# A minibinder against a peptidase C39 domain

The binder covers a largely helical surface of a bacterial peptidase C39 domain-containing protein. This surface is rich in glutamate and aspartate, with leucines, arginines and a few other side chains among them. The binder is a helical minibinder of 90 residues. Nothing here comes from an assay: all structures and effects on binding are computed.

Target sequence: MRRYSNVPQTSLPVSLQISGISLFRQTQPADCLAACTAMVLGYLGRSFPYADLLTLLGIGPYGAPRRNVLRLTVLDLHVNYGESTPDILSAYLKRRQPIIVFVDTGELPYWSESTNHAVVVAGLDDEAVLLYDPAFDSPQVAPREDFELAWLECDNMCALITK

Starting binder: MLEGMSPEERRAYLERFLTELLRPVRAELRELGGAPPGSPEIEELKARSYEAFAAAARELGFTDQEVKRDKFEFLLRYKEVRAAVEAAAQ

A model of the two together, with the target as the first chain:
Amino acid sequence: MRRYSNVPQTSLPVSLQISGISLFRQTQPADCLAACTAMVLGYLGRSFPYADLLTLLGIGPYGAPRRNVLRLTVLDLHVNYGESTPDILSAYLKRRQPIIVFVDTGELPYWSESTNHAVVVAGLDDEAVLLYDPAFDSPQVAPREDFELAWLECDNMCALITK
Amino acid sequence: MLEGMSPEERRAYLERFLTELLRPVRAELRELGGAPPGSPEIEELKARSYEAFAAAARELGFTDQEVKRDKFEFLLRYKEVRAAVEAAAQ
């Protein structure tokens, strides 16, 4: 018999995690940054038409420069774009703040290709990271060491978007 | 030629190899100092440097999993070298 109320389970994939993020699937091969932005804006209650996000971020056939996330400031959002650490990601998650990070997918075991990509970090503990990856239909869990290597390939760059 | 080395000795050798590998890499990064981050020349230098490091690790008998851990150390050291070169150019 299935119940609608949840009981805490020891098998939950990541002990520190955010609830309330709706996964948004990217619509093109190179719009992962826009899709991650859509997920974060939806979480913040600041949804914005996706076509307009593509235009604002300058998404072209090969994607967009990571720093274009700073253009979101024209929407009266605060954007912190730069290098970070796992401890800082953990601090953001404790404040219920999801983080866009840039990764090389070749280091992520659920990927079969290597490319520069953006994902939303929604959870982190000593063993694993919960990733809302816009290339997939469901949240993904990566081993922490694999995530840290994938993230370091992209210089530990992240974007924190807040109201 | 590396037969009989303990794991610790192989690790120490690899760390010294990385130090010597990155010395000319620092000079090359300085010569590329006007190239933007992510440029083809910068990315090729990083890839070539890692290939040399990974080949040395495999020659020392490290497993594929151990080479993955060593890649973390390579990337940290490479990023430090690049940051130092960029700071000196400003």

Each mutant is built on the parent, the best design at that point, and compared with it.

## The face of helix 3 and its surroundings

At the start, binder Phe72, Leu75 and Leu76 cover the patch around target Leu149 and Leu152. Salt bridges surround them, pairing binder lysines and arginine with target acids: Lys68 with Asp146, Lys71 with Glu107 and Glu153, Lys79 with Glu83, and Arg82 with Asp155. From helix 2, binder Lys46 also reaches target Glu153.

With K71V, F72W, L75Y and L76M, predicted binding comes out weaker than for the parent. Valine cannot form the salt bridges of binder Lys71, and larger rings may crowd the target's leucines. The mutant has no reliable placement on the target, so both explanations are inferences.

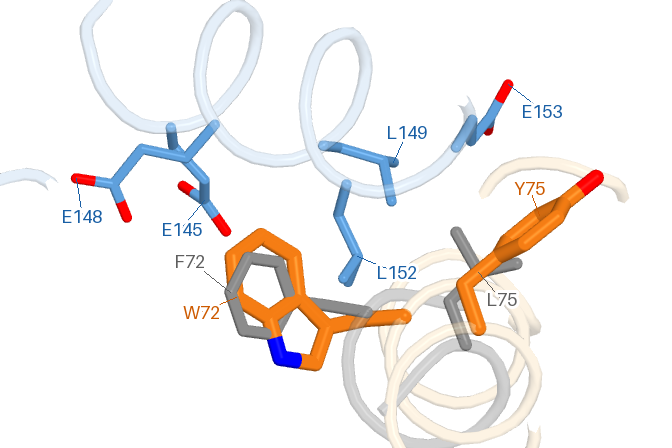
F72W and L75Y beside target Glu145, Glu148, Leu149, Leu152 and Glu153, with old side chains gray, new ones orange and target residues blue. Each close-up shows one of several predicted models, with close polar atoms joined by dashes; the text goes by what most predictions agree on, which may be fewer bonds.

In the F72V and K79I mutant, the binder's modelled hold on the target is weaker. Its position is uncertain, but it lacks both the ring that lies against the target's leucines and the charge that pairs with target Glu83. Either loss could matter.

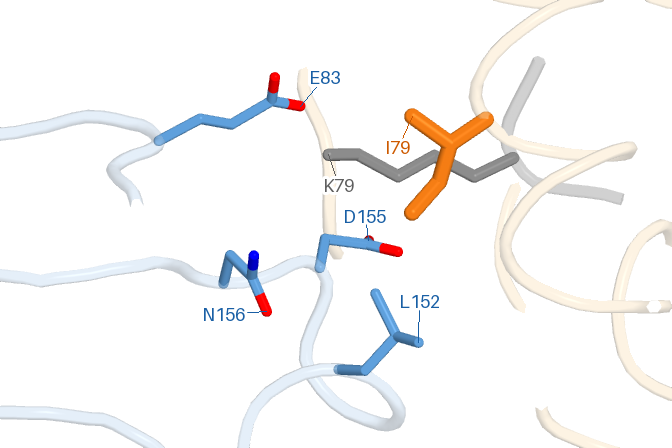
K79I with target Glu83, Leu152, Asp155 and Asn156.

Y50W with Q65P is predicted to be favorable for binding, and this mutant becomes the parent. Neither binder position, 50 in helix 2 or 65 in helix 3, keeps a contact with the target before or after, so contacts do not explain the gain.

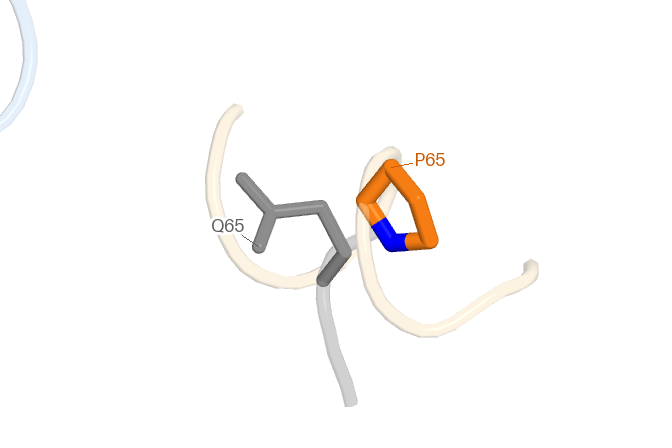
Q65P, with no target residue near enough to draw.

Against the target, the K68R, R69E, F72V and A84E mutant is predicted to perform worse than the parent. Binder Arg68 keeps the lysine's contacts and adds a salt bridge to target Glu107. However, R69E removes the parent's bridge to target Glu145, and binder Val72 only grazes the target's leucines. Binder Lys71 also slips off target Leu149, while position 84 stays out of contact. Together, the losses seem to outweigh the added bridge.

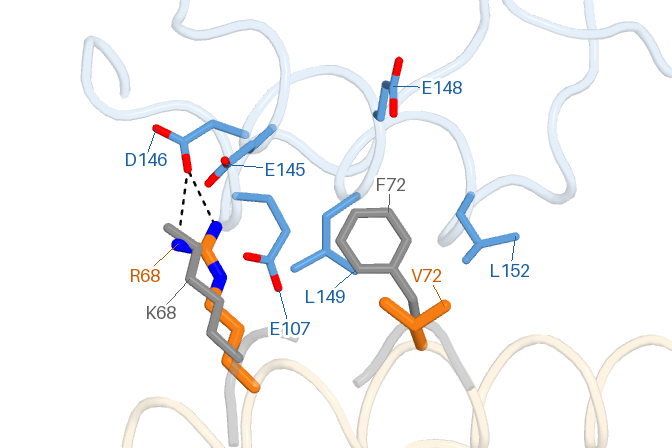
K68R and F72V with target Glu107, Glu145, Asp146, Glu148, Leu149 and Leu152.

The K46A, F72L, L75E and K79T mutant is expected to bind far less tightly than the parent. It removes the lysines paired with target Glu153 and Glu83, and puts an acid where binder Leu75 rests against target Leu152 and Glu153. Charge repulsion is plausible, although no dependable bound structure emerges.

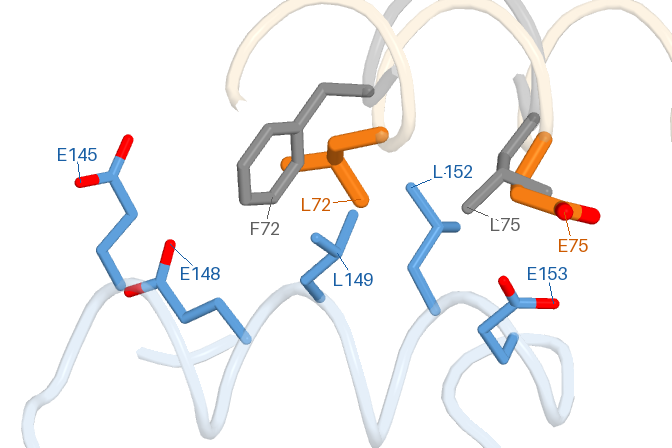
F72L and L75E laid onto the parent's pose, with target Glu145, Glu148, Leu149, Leu152 and Glu153.

With F72V and K79H, computed binding comes out far weaker than for the parent. The new contacts are unknown. Valine offers less surface than the ring it replaces, and histidine, shorter than lysine and mostly uncharged, is probably a poor partner for target Glu83.

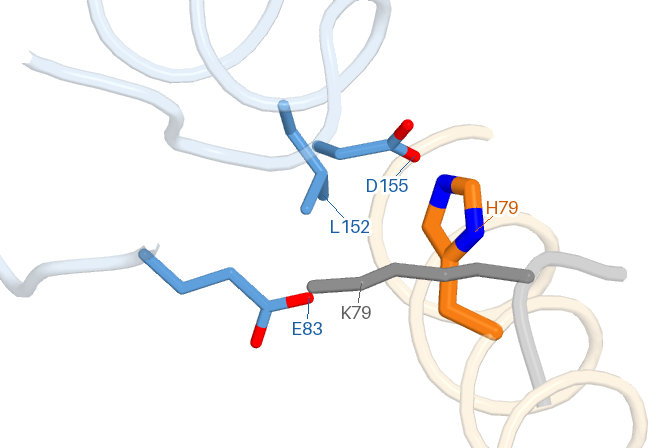
K79H with target Glu83, Leu152 and Asp155.

In the K68S and K71E mutant, the predicted hold on the target is far weaker. The parent's lysines pair with target Asp146, Glu107 and Glu153. Removing one charge and reversing the other probably turns attraction into repulsion, though the mutant cannot be placed with confidence.

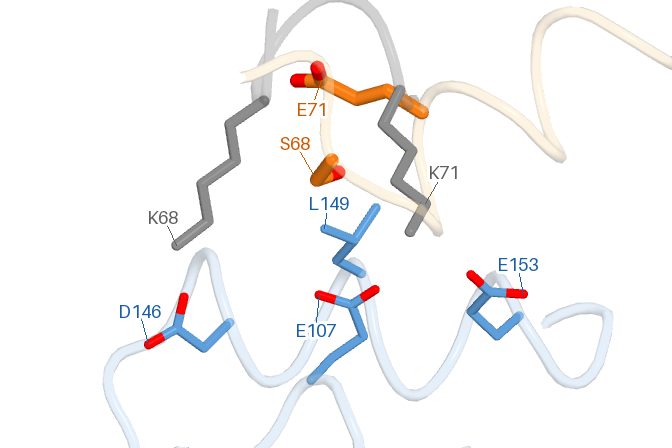
K68S and K71E laid onto the parent's pose, with target Glu107, Asp146, Leu149 and Glu153.

## The binder's framework and the central patch

W50Y with P65R is predicted to be unfavorable for binding. Both binder positions remain without lasting target contacts. The result suggests that Trp50, Pro65 or both help indirectly, perhaps through the binder's fold, but it does not separate them.

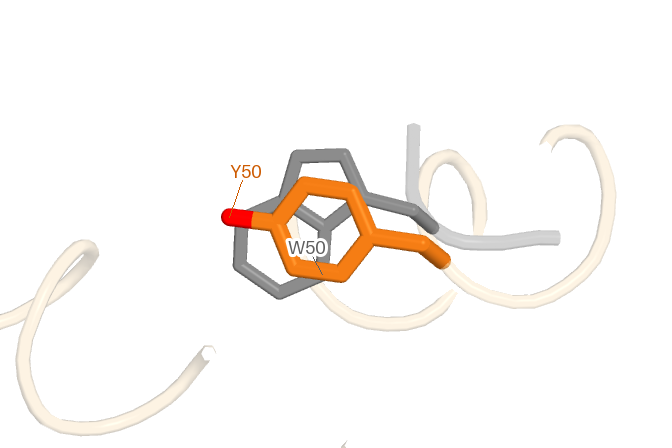
W50Y, with no target residue within drawing range.

Against the target, the A35I and F72L mutant is computed to do worse than the parent. Binder Phe72 touches target Glu145, Glu148 and Leu149, whereas leucine reaches only Leu149. The smaller footprint may cost something here, but the loop edit at 35, which makes no steady contact, could also contribute.

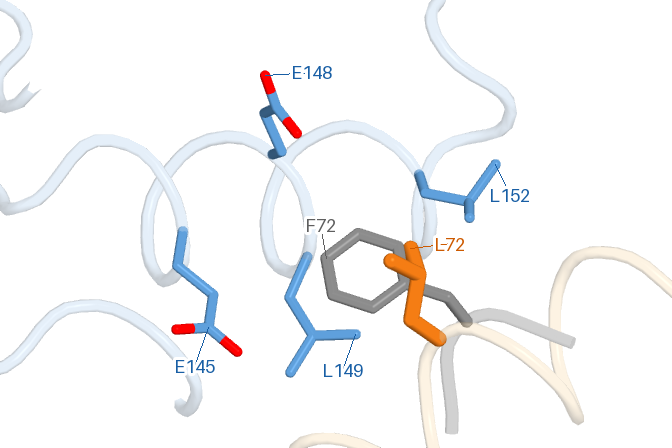
F72L with target Glu145, Glu148, Leu149 and Leu152.

The F17L, P24D, F72R and L76Q mutant is expected to bind less tightly than the parent. Binder Arg72 gains a salt bridge to target Glu148 and a hydrogen bond to the backbone of target Glu145, but binder Gln76 only brushes target Leu152. Binder Lys46 loses its bridge to target Glu153, and binder Lys71 its contact with target Leu149. The new polar contacts may not repay these losses, though the helix 1 edits, away from the target, could matter too.

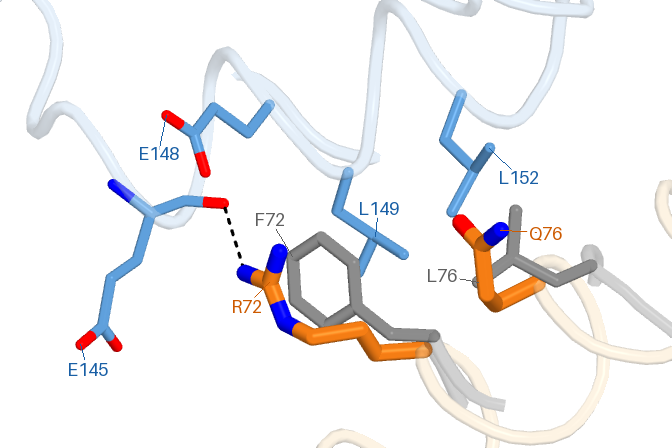
F72R and L76Q with target Glu145, Glu148, Leu149 and Leu152.

With K71E and L76E, modelled binding comes out far weaker than for the parent. One acid replaces the lysine that bridges target Glu107 and Glu153, and another replaces a leucine resting on target Leu152. The bound arrangement is unresolved, but negative charge looks ill suited to both places.

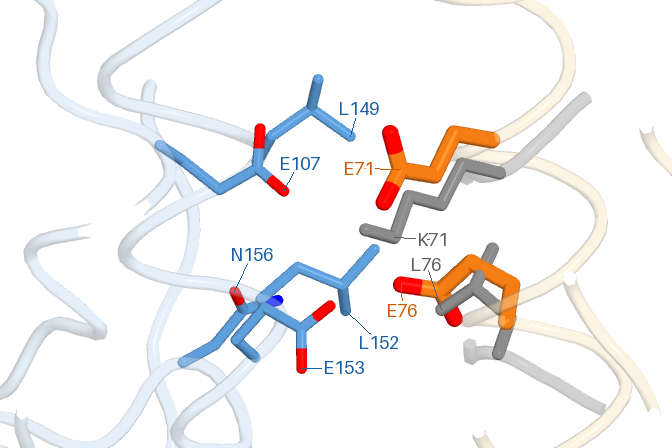
K71E and L76E with target Glu107, Leu149, Leu152, Glu153 and Asn156.

## The rim of the interface and the helices beside it

In the R69D, K71A, K79Y and R82Y mutant, the computed hold on the target is far weaker. The edits strip helix 3 of positive charges that pair with target Glu145, Glu107, Glu153, Glu83 and Asp155. Lost charge complementarity is the likely cause, with no trustworthy pose to confirm it.

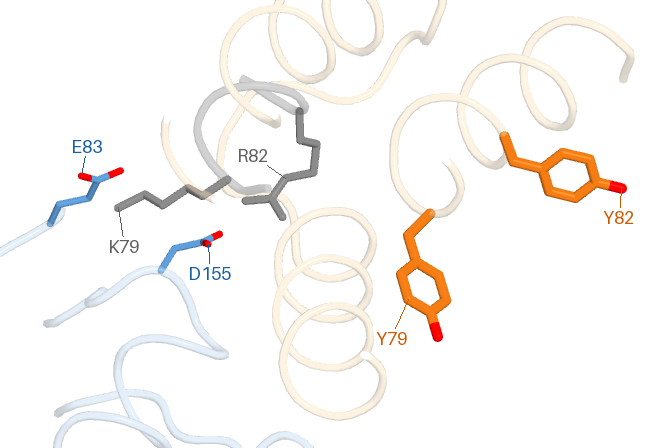
K79Y and R82Y laid onto the parent's pose, with target Glu83 and Asp155.

P36E with G38D is predicted to favor binding, and both edits are carried forward. These binder loop positions go from having no steady contact to engaging the target's arginines. Glu36 lies against target Arg67 and forms a salt bridge with it, while Asp38 rests on target Arg66 and hydrogen-bonds to its backbone. Binder Lys46 also shifts its salt bridge from target Glu153 to Asp155. Acids appear to suit this basic corner of an otherwise acidic site.

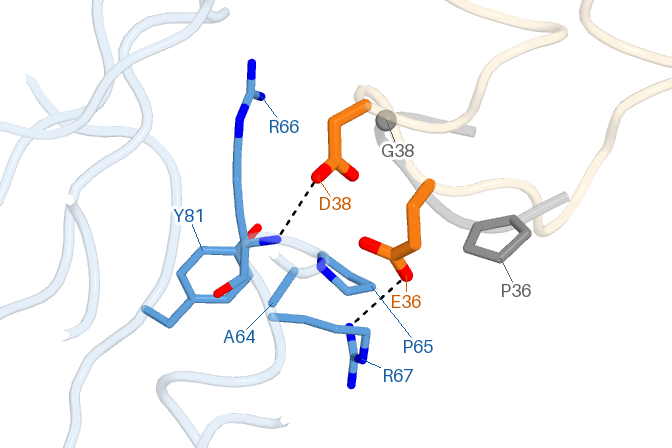
P36E and G38D, with the old binder laid onto the new pose, beside target Ala64, Pro65, Arg66, Arg67 and Tyr81.

Against the target, the K71S and L75N mutant is predicted to perform far worse than the new parent. Its placement is uncertain. Short, neutral polar side chains probably replace neither the lysine's bridges to target Glu107 and Glu153 nor the leucine's nonpolar contact with target Leu152.

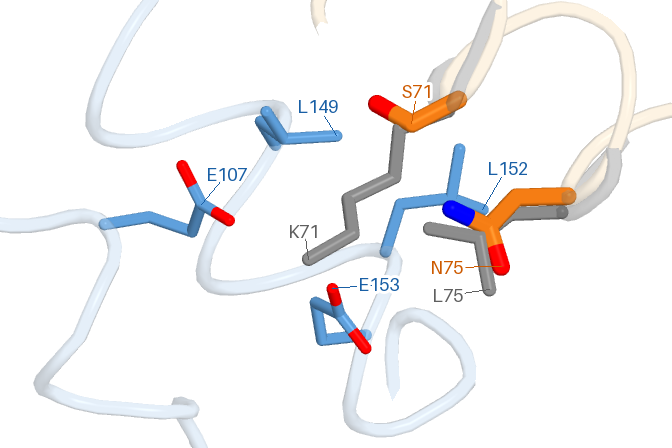
K71S and L75N laid onto the parent's pose, with target Glu107, Leu149, Leu152 and Glu153.

The T19D, E43I, K68R and F72V mutant is expected to bind more tightly than the parent, and replaces it. Binder Arg68 retains target Asp146 and Leu149, and adds a salt bridge and a backbone hydrogen bond to target Glu107. Binder Val72 only skims the target's leucines, so the ring is dispensable in this setting. Binder Ile43 keeps a faint contact with target Asn116 but not with Arg66, and position 19 has none. Arg68 is a plausible contributor, yet K68R and F72V also appear in the earlier, unfavorable mutant with R69E and A84E, so the accompanying edits or the parent must matter.

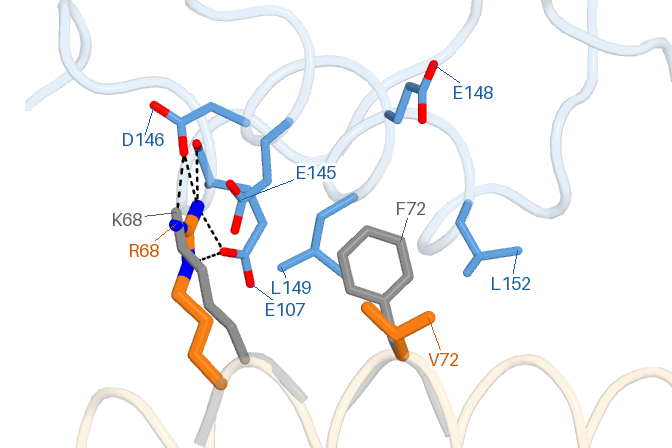
K68R and F72V beside target Glu107, Glu145, Asp146, Glu148, Leu149 and Leu152.

With G33A, E73L, Y78F and V81A, predicted binding comes out stronger than for the parent, and all four edits are kept. None of these loop and helix 3 positions holds a target contact before or after, and binder Arg82 loses its bridges to target Glu83 and Asp155. The contacts leave this gain unexplained.

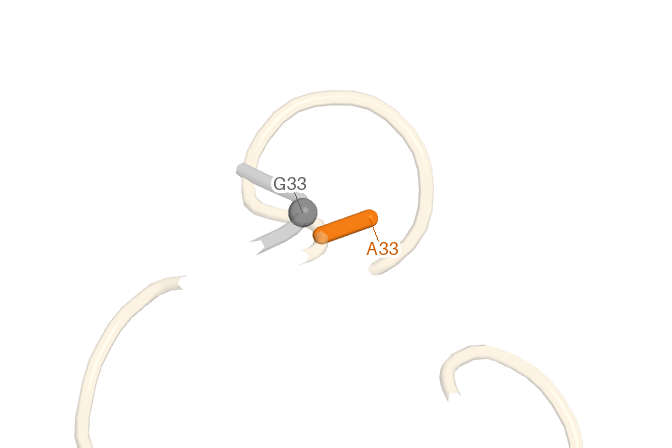
G33A, with no target residue close enough to show.

In the E36P, D38G, I43V and L73E mutant, the modelled hold on the target is far weaker. The binder loop lets go of target Arg66 and Arg67, position 43 loses its light touch on target Asn116, and binder Lys46 loses its bridge to target Asp155. Position 73 stays out of contact. This fits a role for the loop acids, although the other edits may share in the drop.

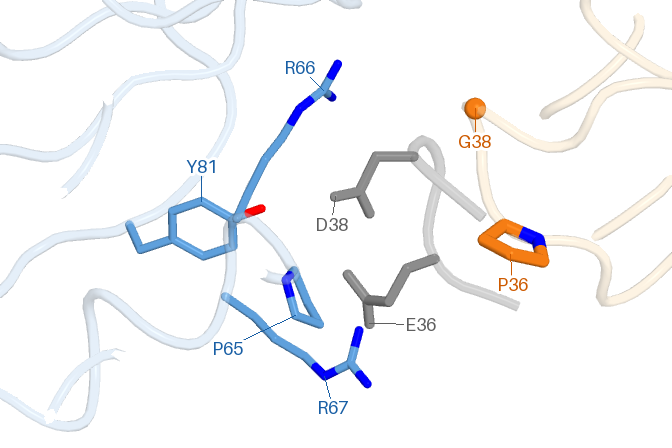
E36P and D38G with target Pro65, Arg66, Arg67 and Tyr81.

## The whole interface

The best design carries T19D, G33A, P36E, G38D, E43I, Y50W, Q65P, K68R, F72V, E73L, Y78F and V81A. It is predicted to bind far better than the starting design, with a confidently modelled interface.

Final binder: MLEGMSPEERRAYLERFLDELLRPVRAELRELAGAEPDSPEIIELKARSWEAFAAAARELGFTDPEVRRDKVLFLLRFKEARAAVEAAAQ

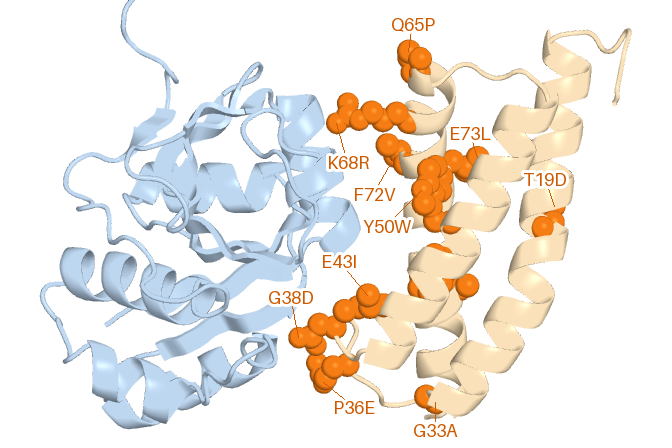
The final complex, with the target pale blue, the binder pale orange and side chains that differ from the start as orange spheres.

The predictions favor long, basic binder side chains facing the target's acids: Lys46 toward Asp155, Arg68 toward Glu107 and Asp146, Lys71 toward Glu107 and Glu153, and Lys79 toward Glu83. Among these, they favor nonpolar Leu75 and Leu76 against target Leu152, while binder position 72 can be as small as valine in a suitable background. In the binder's loop the preferred charge reverses, with Glu36 and Asp38 meeting target Arg67 and Arg66. Binder Trp50 and Pro65 are favored as a pair, despite lying outside the interface.

The changes to avoid are removing the positive charge at binder positions 71 or 79, putting polar or acidic side chains at 75 or 76, and placing an acid at 69. Every mutant that does so is predicted to bind more weakly, though each carries several edits, so the weight of any single position remains an inference.